# Fitting a minibinder to endoribonuclease YbeY

This site on YbeY, an endoribonuclease from Pseudomonadota, posed a problem of mixed chemistry. Histidines, acidic side chains and nonpolar groups lay close together, so a binder had to cover the greasy surface while offering partners to the polar groups it took out of water.

Target sequence: MHIPGCSQTPFGPENRGSLRSRRGRKTKVVNNAIEVQLGHDDKFVPDGPRITAWVDSALKSVQKRAVAITVRVVTRDEMQNLNVRFRGQNSATNVLSFPSDNLGSQRRGVSGDIAVCSVVVQTEAQEQNKAADAHWAHMIIHGVLHLCGYDHTTDAAATDMESIEVLILRQLGFPDPYNLH

Starting minibinder, 64 residues: VVIDSSAYENWDHYSALSELLRIFKRAEKEGERVVLFLDKKSGRLNRHIKKLAEKFPNVEIIER

Computed backbone of the complex, before any changes:
Amino acid sequence: MHIPGCSQTPFGPENRGSLRSRRGRKTKVVNNAIEVQLGHDDKFVPDGPRITAWVDSALKSVQKRAVAITVRVVTRDEMQNLNVRFRGQNSATNVLSFPSDNLGSQRRGVSGDIAVCSVVVQTEAQEQNKAADAHWAHMIIHGVLHLCGYDHTTDAAATDMESIEVLILRQLGFPDPYNLH
Amino acid sequence: VVIDSSAYENWDHYSALSELLRIFKRAEKEGERVVLFLDKKSGRLNRHIKKLAEKFPNVEIIER
């Protein structure tokens, strides 16, 4: 799910101070254009370099580059608040993407925020008898493609997005996520 | 249990399939049948749903 048309994002520079003030939050900058913000219980969450590699893989596959992307691993409560605030839905979901305007006139540049709820992702992986890292990779890639403007509003758009997801995941060594168990 | 696929027309397909899987598994465990109406608008999602439903004898598909 993504929030189209938003020029401000929850994790941009204006909002970083409130997120950084929470005890137990860690910011891990893996490259200048991609910031990964991990939560308190990050033992079962992929580390920043892995998440960054998945972001890079998705961008490369669609010939885009990161300008200012933040990926934040959030709690269920935090995701529920984001989902209410930005989508009007009182529930937590697995991933939300918040596209942002390009900074400057850079071609193929991608900016925005991705919120990923670790509890939801891990619960889904268990329910589907799916390797946790495979599901994490899928959620990150899915979120990045939404930042890049892919969607599923038509059958053709859905086919394009899903085909790209499967291709990227296969290149990373992961199975087709649309074959659920 | 009665489901209309139009309830998922604005969902990411993966998310719709994940939710349907939960419903099918719960109904199977409880000995309940599922009747699922497919809306012809979403051919890609419908193909995914049919493939998933093949794994569940308690699910009946009705195309309309």

All structures and outcomes here were predicted by a structural model and, though plausible, were not checked by experiment.

The starting binder met the target with a loop and two helices. Its loop residue Asp12 reached a cluster of target histidines, while Tyr14, on the first helix, nestled against the target's His135, His138, Met139, Pro177, Tyr178 and Leu180. Binder residues His13, Arg44 and His48 converged on the target's Glu162. Each candidate was made from the parent sequence, meaning the best design up to that point, and only replacements that improved on it were carried forward.

1. R22K+R44V+H48K gave a large predicted loss. On the binder's first helix, Arg22 had formed a salt bridge with the target's Glu127. On the second, Arg44 had paired with the target's Glu162, and His48 had hydrogen-bonded to that glutamate while resting against the target's Tyr178. The candidate could not be placed reliably, and no single replacement could be blamed.

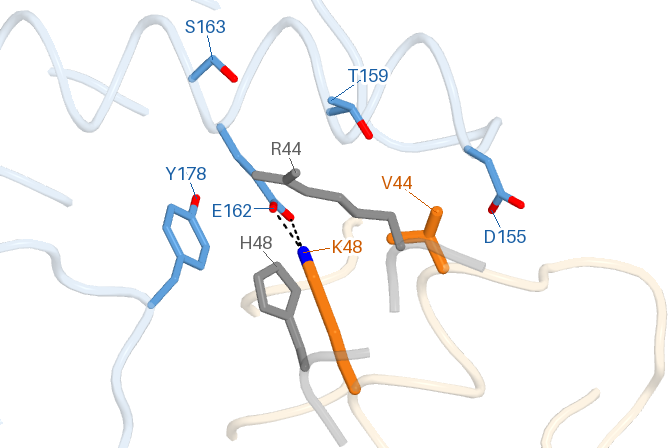
The R44V+H48K replacements near target Asp155, Thr159, Glu162 and Tyr178, with old side chains in gray, new ones in orange and target residues in blue. Here and below, any dashes link polar atoms that lie close in one sampled model; the text goes by what most predictions agree on, which may be fewer bonds.

2. With H13R, the candidate was expected to be a much weaker binder. His13, at the start of the binder's first helix, had lain against the target's Glu162 and hydrogen-bonded to it. Arginine can pair with glutamate, but no dependable binding arrangement emerged, suggesting that complementary charge was not enough in these surroundings.

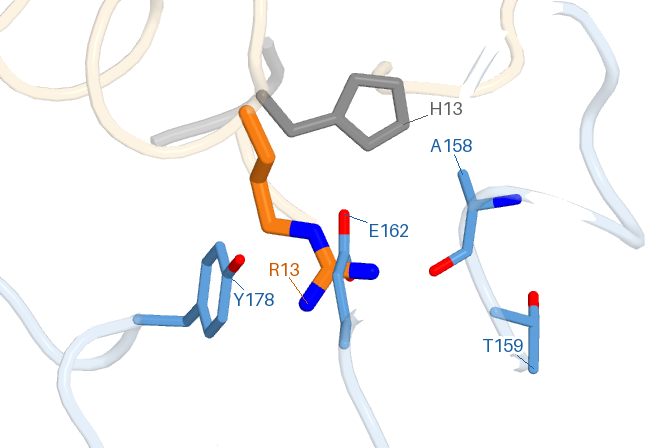
H13R overlaid on the parent sequence's pose, with target Ala158, Thr159, Glu162 and Tyr178.

3. D12P produced a large predicted loss. The binder's Asp12 had hydrogen-bonded to the target's His142, His146 and His152, and to the backbone of its Met1. Proline has no polar side chain to do this work and also restricts the loop's shape. Either could have mattered, although the modelled complex was too uncertain to tell.

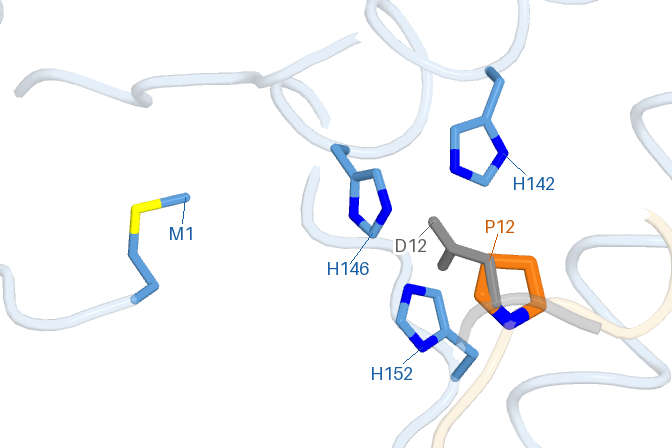
D12P beside target Met1, His142, His146 and His152.

4. R44T left predicted binding essentially unchanged. On the binder's second helix, threonine kept the backbone hydrogen bond to the target's Asp155 and made a hydrogen bond to its Thr159, but gave up the salt bridge to Glu162. The binder's Asp12 also lost its bonds to target Met1 and His146. Arginine therefore seemed dispensable here, but the parent sequence stayed as it was.

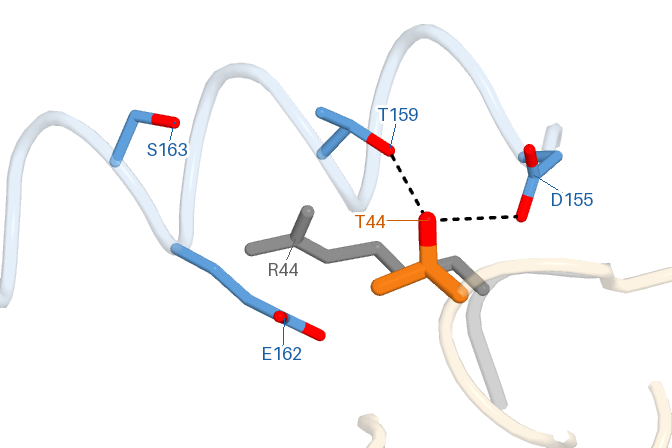
R44T with target Asp155, Thr159, Glu162 and Ser163.

5. The D12A candidate was expected to bind far more weakly, and its position on the target was unresolved. Alanine removed the carboxylate facing the target's histidines without imposing proline's backbone constraint. Taken together, the two replacements pointed to the aspartate side chain itself as important.

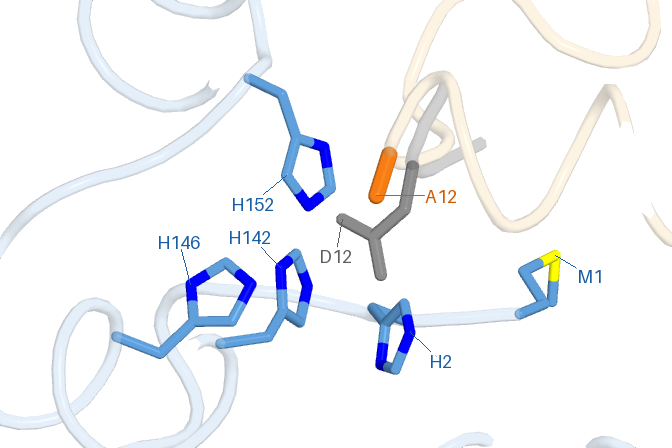
D12A near target Met1, His2, His142, His146 and His152.

6. L52I brought a large predicted loss. Leu52, on the binder's second helix, had only grazed the target's Leu180, and the candidate had no trustworthy placement, so contacts did not explain the result. Isoleucine branches closer to the backbone and may have disturbed the binder's own packing.

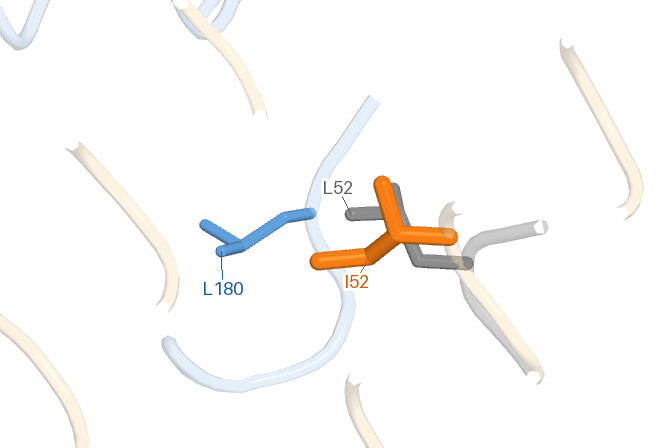
L52I next to target Leu180.

7. For L17F+R44H+H48F, the prediction was a much weaker binder. The binder's Leu17 had rested on the target's Leu180, while its Arg44 and His48 had both engaged target Glu162. The phenylalanines added bulk, and the one at position 48 could not supply histidine's hydrogen bond. With no reliable complex, the effects of the three replacements could not be separated.

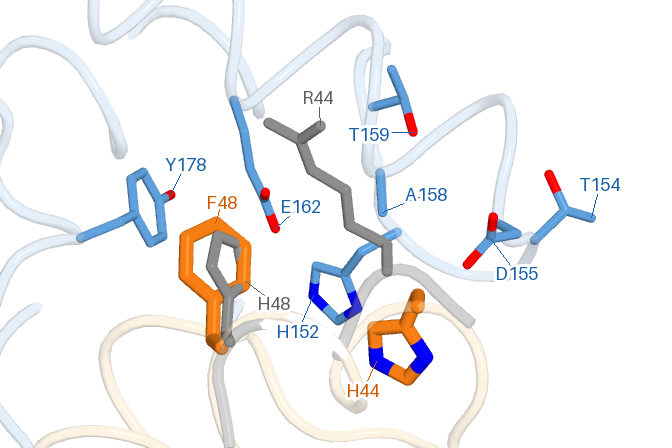
R44H+H48F overlaid on the parent sequence's pose, with target His152, Asp155, Thr159, Glu162 and Tyr178.

8. N46S resulted in a predicted loss. Asn46, on the binder's second helix, had made no lasting contact with the target, yet the serine version had no well-defined binding position. The interface offered no explanation.

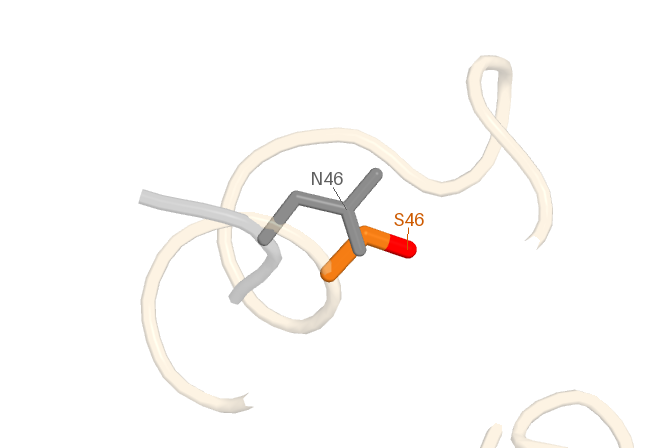
N46S, with no target residue close enough to be drawn.

9. D12N+Y14L+R44P was expected to make a weaker binder. It neutralized the binder's Asp12, put a proline in the second helix, and removed the ring and hydroxyl of Tyr14, which had hydrogen-bonded to the target's Gln128, Lys130 and His135. Any of these could have contributed, and the candidate's own contacts were uncertain.

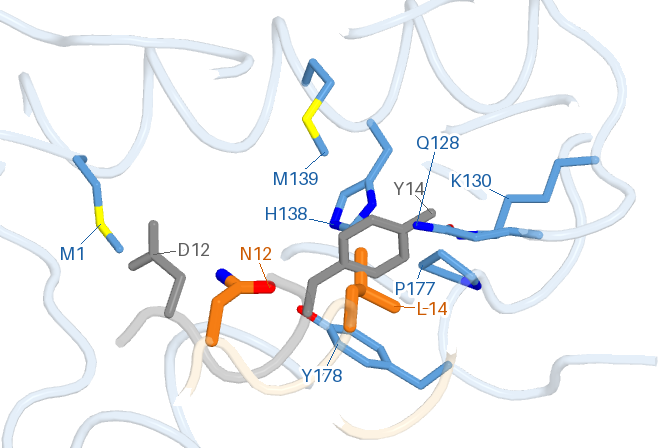
D12N+Y14L among target Met1, Gln128, Lys130, His138, Met139, Pro177 and Tyr178.

10. S18E led to a large predicted loss. Ser18, on the binder's first helix, had hydrogen-bonded to the target's Gln128. Glutamate may have brought negative charge too near the target's Glu124 and Glu127, though there was no dependable complex in which to check this.

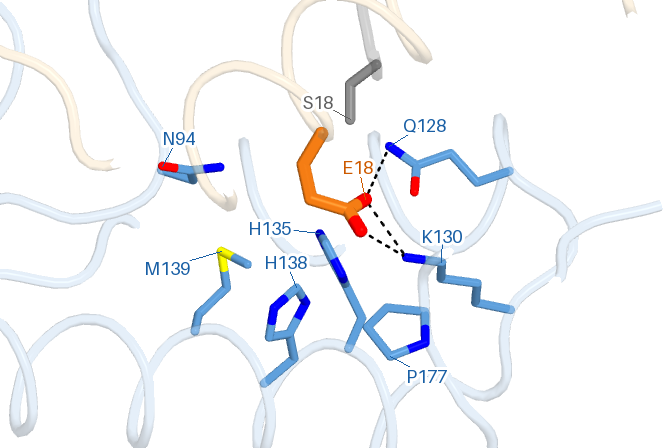
S18E with target Asn94, Gln128, Lys130, His135 and His138.

11. S18L gave a predicted gain and became the parent sequence. In place of serine's hydrogen bond, the binder's Leu18 fitted against the target's Glu124, Gln128 and Leu180. Even glutamate and glutamine have nonpolar stems, and covering them with an uncharged side chain plausibly explained why leucine fared better than serine or glutamate. Elsewhere, binder Arg44 settled against target Glu162, while binder Asp12 lost its bonds to target Met1 and His146 and its packing against His142.

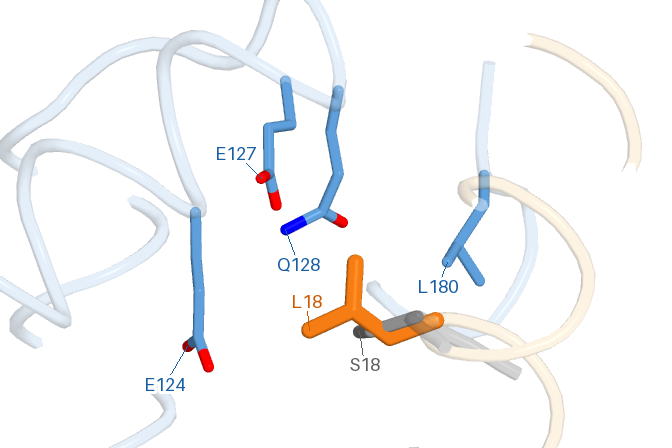
S18L with target Glu124, Glu127, Gln128 and Leu180.

12. H13R, now alongside Leu18, caused a large predicted loss. It removed the histidine that had bonded to the target's Glu162, and once more the binder could not be positioned with confidence. The new packing farther along the helix was evidently not enough to accommodate it.

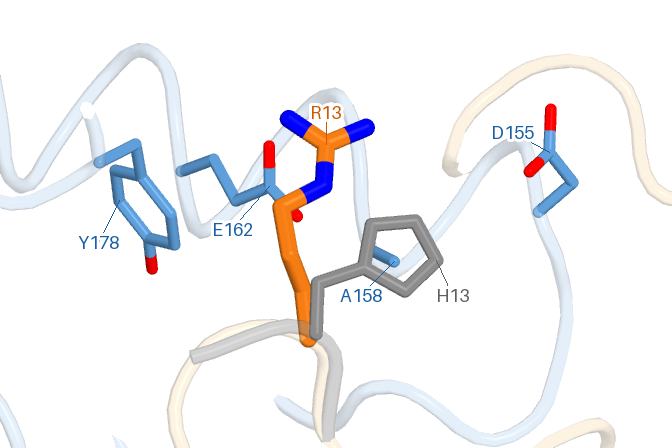
H13R overlaid on the parent sequence's pose, with target Asp155, Ala158, Glu162 and Tyr178.

13. The S15N candidate was expected to be a stronger binder and was carried forward. Ser15, on the binder's first helix, had lacked a steady partner, whereas asparagine hydrogen-bonded to Asn94 in a target loop. Its longer amide side chain probably spanned a gap that serine could not, and the other contacts were preserved.

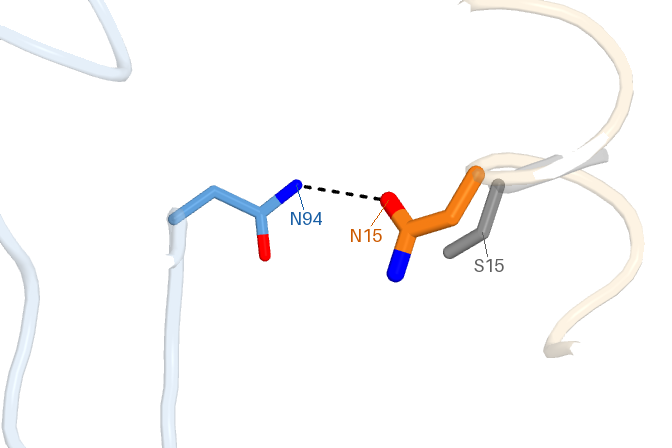
S15N beside target Asn94.

14. Adding H13R to the parent sequence with Asn15 and Leu18 gave a predicted loss. Where histidine had engaged only the target's Glu162, the binder's Arg13 formed salt bridges with target Asp155 and Glu162, hydrogen-bonded to Thr159 and the Asp155 backbone, and lay against Ala158 and Tyr178. Binder His48 also gained packing against Glu162. However, the binder's Arg44 lost its backbone bond to Asp155 and its contact with Thr159, suggesting that the two arginines competed for one patch.

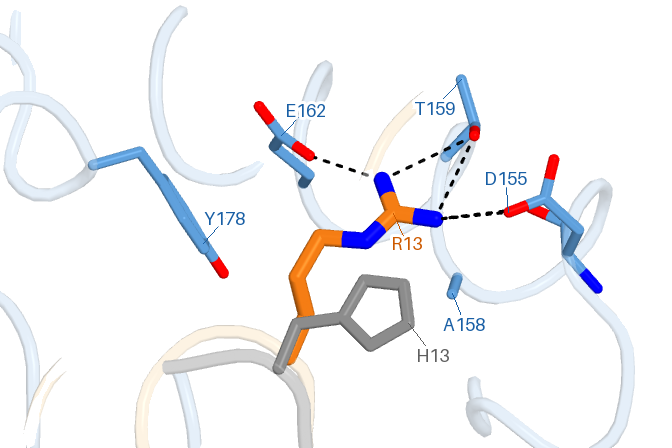
H13R among target Asp155, Ala158, Thr159, Glu162 and Tyr178.

15. H13R+G43P+R44A yielded a predicted gain, and all three replacements were kept. The binder's Arg13 again bridged the target's Asp155 and Glu162. Its Ala44 gave up arginine's side-chain contacts but held the backbone bond to Asp155, which Pro43, like the glycine before it, only brushed. Binder Ser42 now rested against Asp155, and the backbones of binder Leu45 and Trp11 bonded to target Asp155 and His152, respectively. In exchange, binder Tyr14 lost its bonds to target Lys130 and His135, and binder Leu21 lost contact with target Gln128. Alanine may have made room for Arg13, and proline may have steadied the start of the second helix, but neither was tested alone.

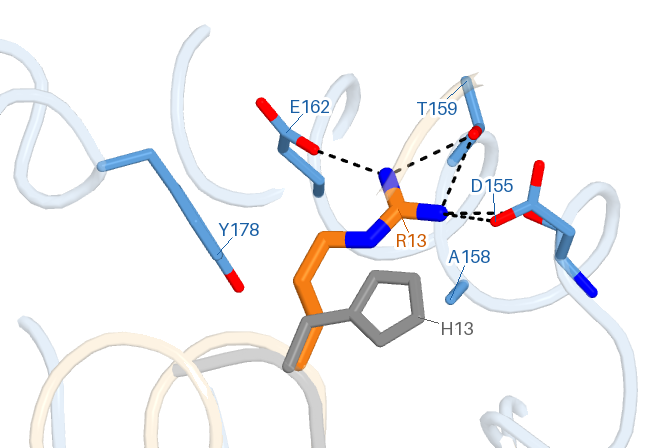
H13R with target Asp155, Ala158, Thr159, Glu162 and Tyr178.

The best design was this last candidate, which carried H13R+S15N+S18L+G43P+R44A. Its interface was modelled with confidence, and it was expected to be a much stronger binder than the starting design.

Final sequence: VVIDSSAYENWDRYNALLELLRIFKRAEKEGERVVLFLDKKSPALNRHIKKLAEKFPNVEIIER

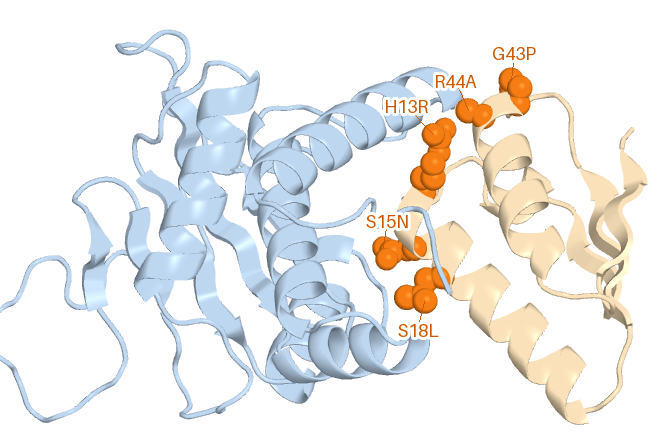
The whole final complex, with the target in pale blue, the binder in pale orange and side chains that differ from the start as orange spheres.

For this target, the predictions favored aspartate at binder position 12, facing the target's His142 and His152. Along the first helix, they favored an amide at position 15 to reach target Asn94 and a nonpolar side chain at 18, which joined binder Leu17 and Leu21 around target Leu180. The binder's Tyr14 made broad aromatic contact, although its contribution was never isolated.

At the target's acidic Asp155 and Glu162, the preferred arrangement combined binder Arg13 and His48 with proline at 43 and a small residue at 44, leaving the second helix's backbone to bond with Asp155. The predictions argued against removing the carboxylate at binder position 12, adding one at 18, or placing arginines at both 13 and 44. They also favored keeping the binder's Asn46 and Leu52, where even mild replacements were costly despite little contact with the target.